The surface this nanobody covered was helical and rich in acidic side chains, with a few small or nonpolar residues among them. It belonged to the target, a DUF4404 family protein from Chloroflexota, of which the sequence here may be a single domain.

Target: MAPEPLKKLQQEIEKTQASNDEQAASMADLRDHIQRAIDEPENAPGLLEALRDSFAQFQADHPQLAAAIQSAVDFLAESGV

Starting nanobody: QVQLQESGGGLVQAGGSLRLSCAASGSLFDFNRMGWYRQAPGKEREFVATILRSGFTSYADSVKGRFTISRDNAKNTVYLQMNSLKPEDTAVYYCAVRQYYRGEVFGYTDYWGQGTQVTVSS

The predicted pose of the binder on its target:
């Protein structure tokens, strides 16, 4: 069962159109990484690192995605990751 | 004051290989993100590859399968192995490293190298 913040993040990724190649690569890698963390919770620390790294890329032109990233980071941090 | 020193650039024939290195000095902290960007004449700087402290990598589609990024955290050094080079890969390649502020989730500073020229002749 996927945690709600991760499920919402997956949804925001799917409806966001990347503004450049770096965003496109980051979104593709996050998509895969999120699914792996859902399937195997031991992957959660790596996902937290990737989410922190990606936030700045999306903050200006994709604020909905950036907000979903921040919520996922907060969730993972609260979960003891 | 972080200093970045790129090396490994040069002139190579199409189909050839080069390995770029970038060593970071002047800081005691590990960098969260290390990466390579490039800028060809008359074009905007574009993303090539990044690698996180955990080892997770991302690549631009134009280089995926041909370029490999790696890092040696003990030496604060990032590498870019470039294989099957094409004339389109001709650019100044810049090393960049990102360090997040201690105690902040999203605050960071980026440091950039001076660049190294890669020229691929046909």
């Amino acid at each position: 069962m996927a945690p709600e913040p991760l499920k919402k993040l997956q949804q925001e990724i799917e409806k966001t159109q990347a503004s450049n190649d770096e965003q496109a690569a980051s979104m593709a890698d996050l998509r895969d990484h999120i699914q792996r963390a859902i399937d195997e919770p031991e992957n959660a620390p790596g996902l937290l690192e990737a989410l922190r790294d990606s936030f700045a890329q999306f903050q200006a032109d994709h604020p909905q995605l950036a907000a979903a990233i921040q919520s996922a980071v907060d969730f993972l941090a609260e979960s003891g990751v | 004051q972080v200093q970045l020193q790129e090396s490994g650039g040069g002139l190579v024939q199409a189909g050839g290989s080069l390995r770029l290195s970038c060593a970071a000095s002047g800081s005691l902290f590990d960098f969260n993100r290390m990466g390579w960007y490039r800028q060809a004449p008359g074009k905007e700087r574009e993303f090539v590859a990044t690698i996180l402290r955990s080892g997770f990598t991302s690549y631009a589609d134009s280089v995926k399968g041909r370029f490999t990024i790696s890092r040696d955290n003990a030496k604060n050094t990032v590498y870019l192995q470039m294989n099957s080079l094409k004339p389109e890969d001709t650019a100044v390649y810049y090393c960049a490293v990102r360090q997040y502020y201690r105690g902040e989730v999203f605050g960071y500073t980026d440091y950039w190298g001076q660049g190294t020229q890669v020229t691929v002749s046909s």

Numbering runs sequentially along each chain, without an antibody scheme. All structures and effects on binding were computed, not measured.

At the start, the binder's R33, in CDR1, formed salt bridges with the target's E22 and D53, while framework residues Y37 and F47 also met that glutamate. CDR2 lay across the target's D29, H33, E49, A50 and D53. CDR3 covered the target's R52, F55, A56, Q70 and V73. Each mutant was built on and compared with the baseline, the best design up to that point.

## Mutant 1: F56→N

With F56→N installed, the nanobody was predicted to be a far superior binder. In CDR2, the phenylalanine had rested against the target's H33, whereas the asparagine hydrogen-bonded to the target's D29. Elsewhere, the binder's L52 left the target's A50, its S58 stopped bonding to D29, and its Y100 lost a bond to the backbone of the target's D53. A small amide that can donate to a carboxylate probably suited this polar patch well enough to outweigh those losses. The mutant became the baseline.

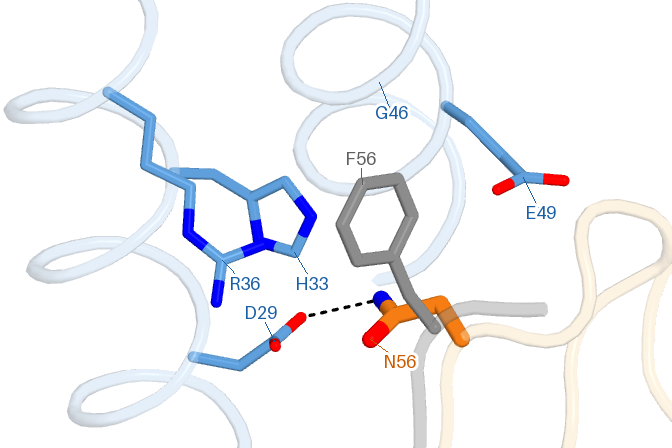
F56→N near the target's D29 and H33, with the old side chain in gray, the new one in orange and target residues in blue. Here and below, any dashes link polar atoms that lie close in one sampled model; the text follows the consensus of the predictions, so the two can differ.

## Mutant 2: V105→T

V105→T left the binder's predicted affinity about on par with the baseline. Both residues at this CDR3 position lay against the target's R52 and made a backbone hydrogen bond with it. Threonine has nearly the shape of valine, which may explain why the hydroxyl made so little difference. Valine stayed.

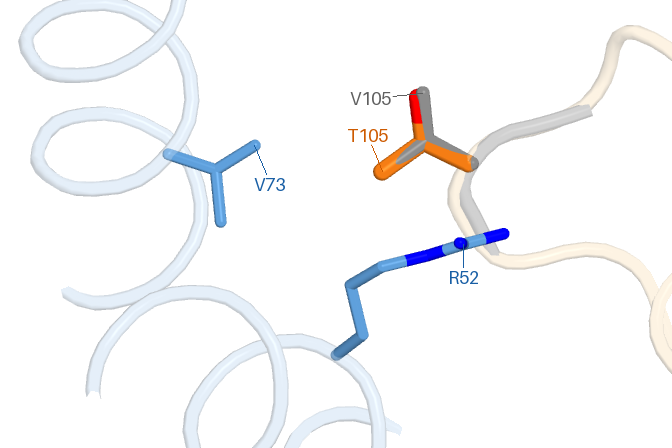
V105→T beside the target's R52 and V73.

## Mutant 3: S54→A

In the model, S54→A rendered the binder far less sticky. The CDR2 serine had held the target's E49 through both its backbone and its hydroxyl, and alanine kept only the backbone bond. A new hydrogen bond from the binder's N56 to the target's H33 did not compensate. The hydroxyl, a good partner for a carboxylate, appeared to matter greatly, and serine was retained.

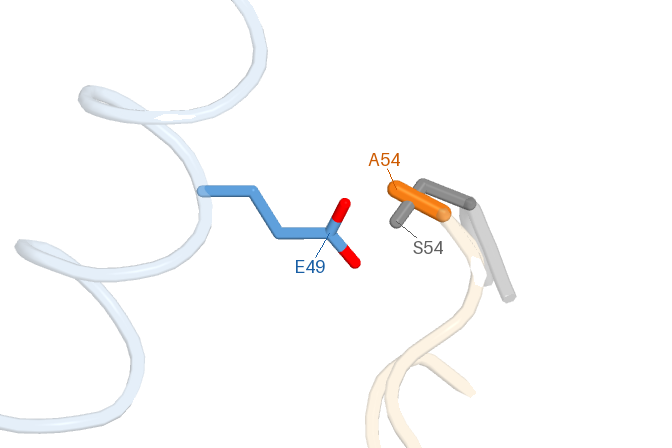
S54→A next to the target's E49.

## Mutant 4: R98→H

Here R98→H was examined, and predicted binding was greatly diminished. The arginine, in CDR3, had only grazed the target's D53 and A56, yet the mutant could not be placed reliably on the target. Such slight contact did not explain the loss. Arginine may have supplied useful positive charge near an acidic surface, which a mostly neutral histidine would not.

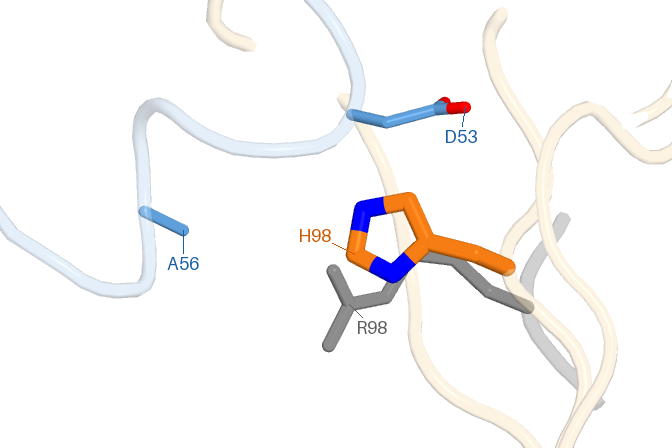
R98→H near the target's D53 and A56.

## Mutant 5: R98→A

With R98→A, the binder was expected to bind far less tightly. Again the light touch on the target's D53 and A56 gave way to an uncertain binding mode. Since even a small replacement fared badly, crowding by the histidine ring was unlikely to be the whole story. Arginine's charge, or some role in shaping CDR3, fitted both results, and it stayed.

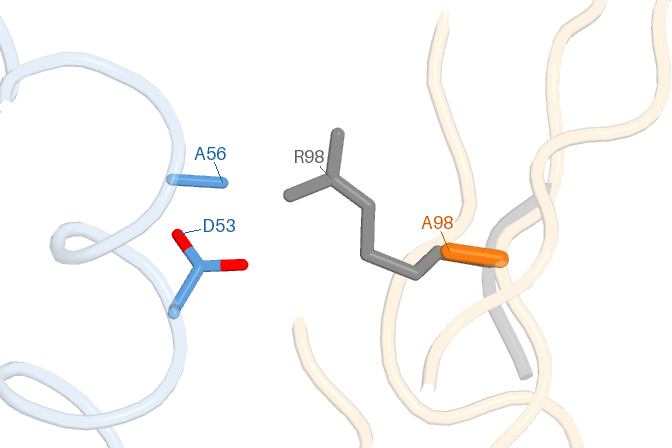
R98→A laid onto the baseline pose, with the target's D53 and A56.

## Mutant 6: S54→G/S58→G

When S54→G/S58→G was applied, the modelled hold on the target weakened sharply. Binder position 54 lost its hydrogen bonds to the target's E49 and merely brushed D29. Position 58, also in CDR2, drifted from light contact with the target's A25 and D29 toward D21 and A25.

The whole binder shifted. Its L52 moved from the target's E49 and D53 to D29, and its Y37 no longer pressed against the target's E22. New contacts from the binder's R33 and N56 to the target's S26 and A28, respectively, did not make up for this. The missing hydroxyl at 54 and a floppier loop could both have contributed. The pair was dropped.

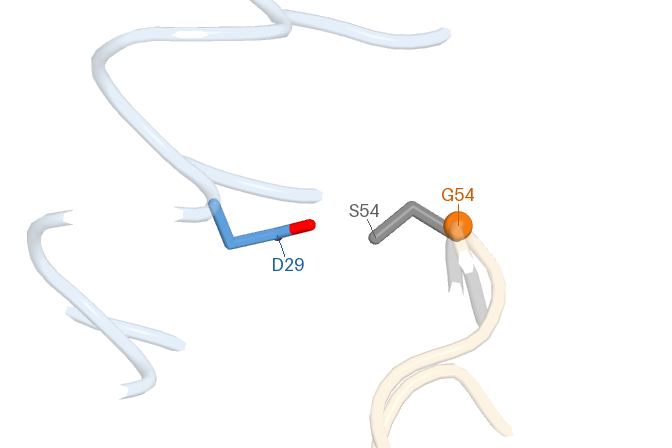
S54→G near the target's D29, with the old binder laid onto the new pose.

## Mutant 7: L52→N/N56→F

With L52→N/N56→F installed, the nanobody was predicted to be a much inferior binder. Its CDR2 leucine had lain against the target's E49 and D53, and its N56 had bonded to the target's D29. The mutant had no dependable pose. Phenylalanine at 56 had already ranked well below asparagine, so the cost of a shorter, polar residue at 52 could not be separated out. Neither substitution was kept.

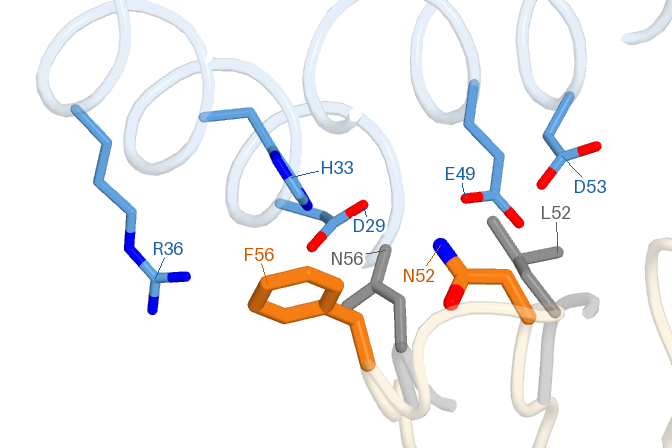
L52→N/N56→F among the target's D29, H33, E49 and D53.

## Mutant 8: N56→F/S58→N

N56→F/S58→N made the binder's computed affinity far inferior to the baseline's. It removed the amide that bonded to the target's D29 and enlarged a serine that had skimmed the target's A25 and D29. No clear binding mode emerged. The returning phenylalanine was a likely culprit, but this pair alone could not show what asparagine did at 58. The baseline stood.

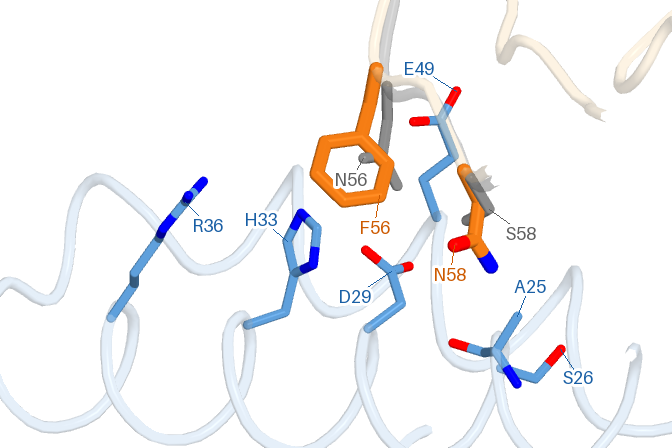
N56→F/S58→N laid onto the baseline pose, near the target's A25, D29 and H33.

## Mutant 9: S58→N

S58→N by itself rendered the binder stickier in the model. Where serine had hardly reached the target's A25 and D29, the longer asparagine settled against both, probably filling a small gap while staying polar enough to sit beside an aspartate. This pointed to phenylalanine at 56 as the trouble in the previous pair, and showed how one substitution can mask another. The mutant became the baseline.

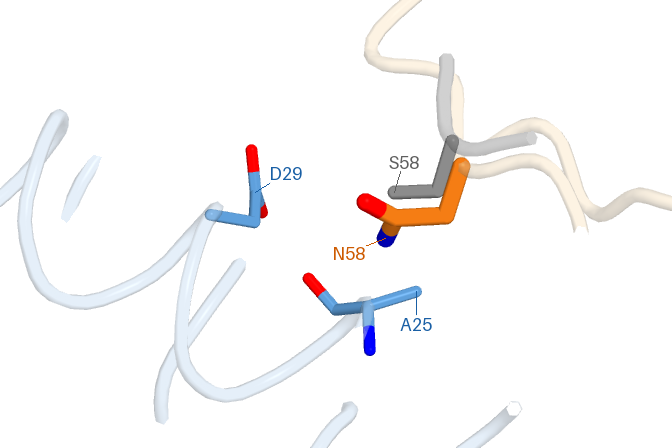
S58→N beside the target's A25 and D29.

## Mutant 10: Y108→F/D110→E

Here Y108→F/D110→E, both in CDR3, was examined, and predicted binding was enhanced. Phenylalanine sat on the target's A56 as tyrosine had, so the hydroxyl seemed dispensable against that methyl group. Neither acid at binder position 110 touched the target consistently. The binder's Y100 regained its hydrogen bond to the backbone of the target's D53, perhaps through a subtle adjustment of the loop. Neither substitution could be credited alone, and both entered the baseline.

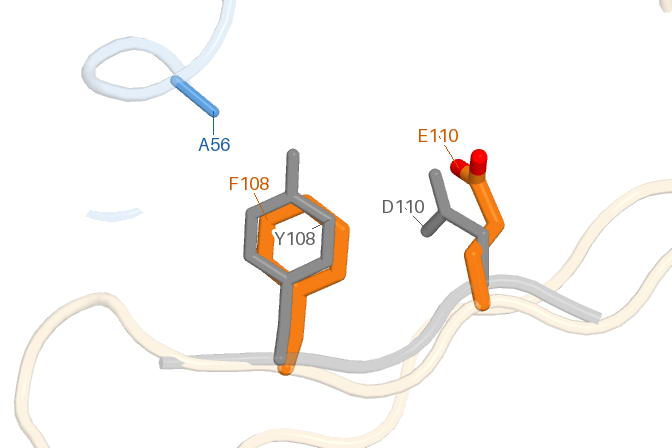
Y108→F/D110→E, shown with the target's A56.

## Mutant 11: S54→N/F108→R

With S54→N/F108→R, the binder was expected to bind much less tightly. The serine that bonded to the target's E49 became a larger amide, and the ring on the target's A56 became a flexible, charged chain. The mutant found no convincing placement. Either change could have spoiled a close fit, and both were discarded.

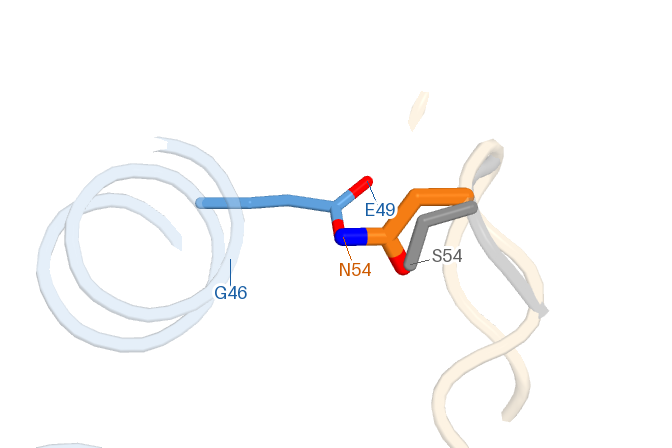
S54→N laid onto the baseline pose, near the target's G46 and E49.

## Mutant 12: L52→F

When L52→F was applied, predicted binding weakened greatly. Leucine had fitted against the target's E49 and D53, whose side chains offer nonpolar carbons as well as charged tips. With phenylalanine, the pose became uncertain. Hydrophobicity alone was apparently not enough, and the broad, rigid ring may have been the wrong shape. Leucine stayed.

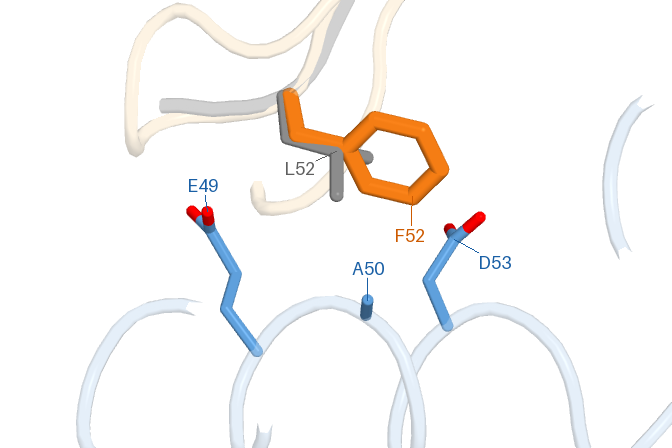
L52→F laid onto the baseline pose, with the target's E49, A50 and D53.

## Mutant 13: N56→Y

With N56→Y installed, the nanobody was predicted to be a far poorer binder. Tyrosine gave up the hydrogen bond to the target's D29 and leaned on its H33, as the original phenylalanine had. The bond to the backbone of the target's D53 also passed from the binder's Y100 to its R98. Both aromatics had now trailed asparagine, suggesting that bonding to the aspartate was worth more than ring contact with the histidine. Asparagine was retained.

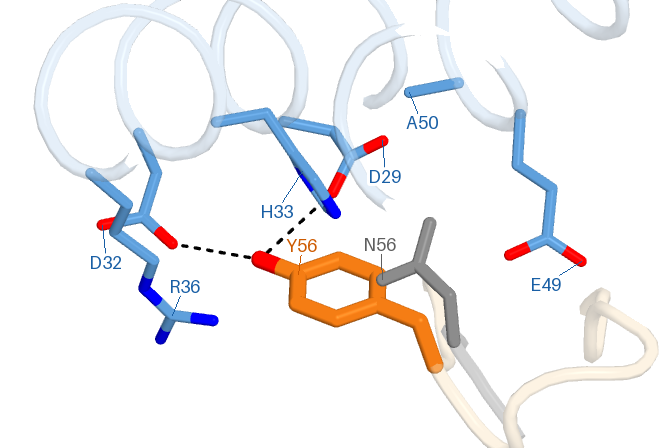
N56→Y near the target's D29, H33 and R36.

## Mutant 14: F108→L

F108→L put the binder well below the baseline in predicted affinity. The ring had covered the target's A56, and with leucine the complex could not be modelled with confidence. Tyrosine and phenylalanine had both supported that contact, so a flat aromatic face may have been needed, either against the target or to brace CDR3. Phenylalanine stayed.

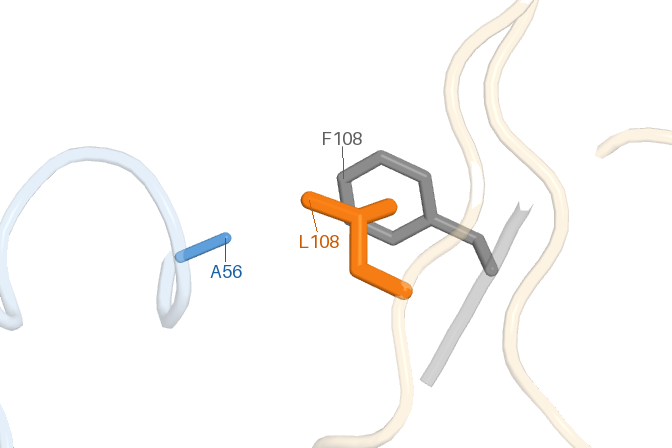
F108→L beside the target's A56.

## Mutant 15: L52→H

In the model, L52→H rendered the binder much less sticky. Leucine's contacts with the target's E49 and D53 again gave way to an unresolved pose. Histidine can donate hydrogen bonds to acids, but that brought no evident benefit. With both a polar and a nonpolar ring faring badly, leucine's branched aliphatic shape seemed to be what fitted, and it was kept.

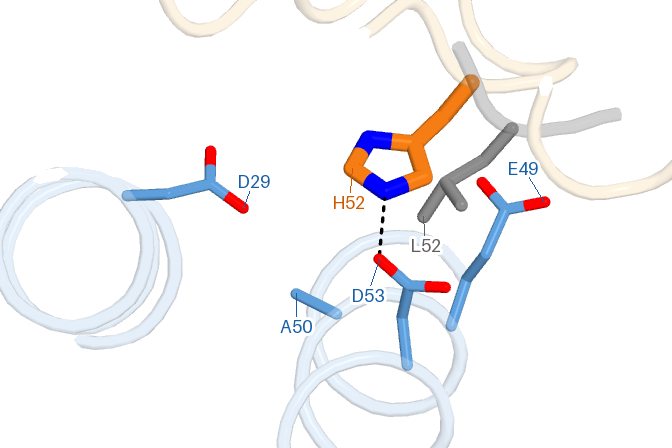
L52→H among the target's D29, E49, A50 and D53.

## Mutant 16: R33→N/R98→Q

Here R33→N/R98→Q was examined, and computed binding was severely diminished. The binder's R33 had bridged the target's E22 and D53, while its R98 had lain at the edge of the target's D53 and A56. Neutral amides cannot form salt bridges, and no reliable pose was found. Because replacing R98 alone had already been costly, the share due to R33 remained unknown. Both arginines stayed.

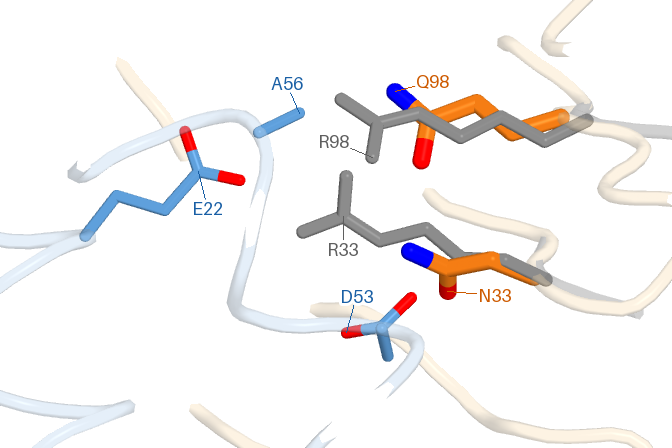
R33→N/R98→Q laid onto the baseline pose, with the target's E22, D53 and A56.

## Mutant 17: Y100→V/F106→L

With Y100→V/F106→L, the binder was expected to bind far less tightly. In CDR3, valine touched the target's R52 and D53 but lacked tyrosine's hydrogen bonds to their backbone. Leucine kept phenylalanine's contacts with the target's F55, Q70 and V73 but lost R52.

The pose shifted too. The binder's L52 slid from the target's E49 and D53 to D29, and its R53 lost a backbone bond to E49, while its N32 picked up the target's E49 and D53. The two rings may together have steadied the binder around the target's arginine. The pair was not kept.

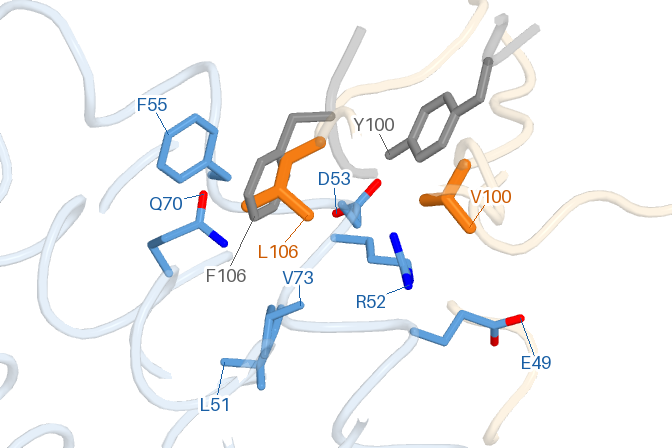
Y100→V/F106→L near the target's R52, D53, F55, Q70 and V73.

## Mutant 18: R98→S/Y100→L

When R98→S/Y100→L was applied, the predicted interaction weakened markedly, and the binder's position became uncertain. Serine removed the positive charge near the target's D53, and leucine had no hydroxyl to offer the backbone of the target's R52 and D53. Losing the arginine could have been enough, so this said little about tyrosine on its own. The baseline was unchanged.

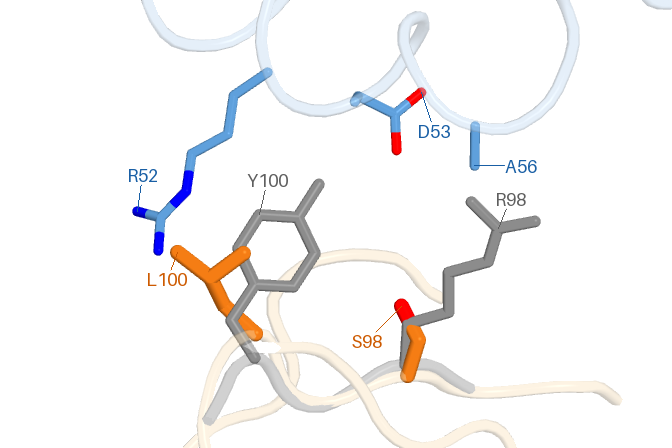
R98→S/Y100→L laid onto the baseline pose, with the target's R52, D53 and A56.

## Mutant 19: R33→Y/S54→Y

With R33→Y/S54→Y installed, the nanobody was predicted to be a far weaker binder. One tyrosine replaced the arginine that bridged the target's E22 and D53, and the other replaced the compact serine at the target's E49. No trustworthy pose resulted. Lost charge and added bulk were both plausible causes, and neither substitution was adopted.

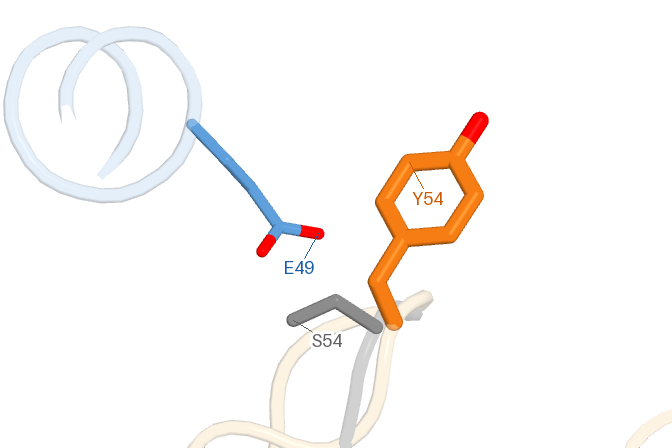
S54→Y laid onto the baseline pose, beside the target's E49.

## The final design

The best design overall was mutant 10, carrying F56→N/S58→N/Y108→F/D110→E. It was predicted to bind far better than the starting nanobody, and its interface was modelled with confidence.

Final nanobody: QVQLQESGGGLVQAGGSLRLSCAASGSLFDFNRMGWYRQAPGKEREFVATILRSGNTNYADSVKGRFTISRDNAKNTVYLQMNSLKPEDTAVYYCAVRQYYRGEVFGFTEYWGQGTQVTVSS

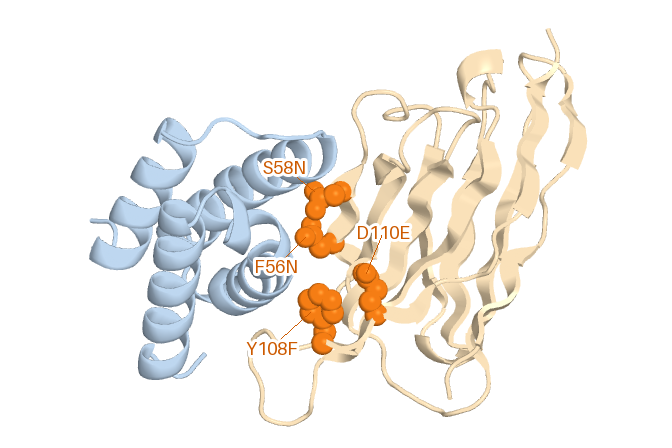
The final complex, with the target in pale blue, the binder in pale orange and side chains that differ from the start as orange spheres.

## What this target wanted

In CDR2, the predictions favored compact polar side chains facing the target's acids: serine at 54 for E49, asparagine at 56 for D29, and asparagine at 58 against A25 and D29. Alongside them, position 52 did best as leucine, lying on the target's E49 and D53.

They also favored keeping the binder's R98, despite its slight contact. Its R33 bridged the target's E22 and D53, though it was only ever replaced in pairs. The framework's Y37 and F47 supported the same site around the target's E22 and were never varied, nor was the binder's E46, which ended up near the like-charged D21 of the target.

In CDR3, the predictions favored an aromatic ring at 108 over the target's A56. On paired evidence only, they also favored tyrosine at 100 for the backbone of the target's R52 and D53, and phenylalanine at 106 against its R52, F55, Q70 and V73. Position 105 accepted valine or threonine. The changes predicted to be worth avoiding were rings at binder positions 52 and 56, loss of the serine at 54 or the arginine at 98, and trading the CDR3 aromatics for aliphatic side chains.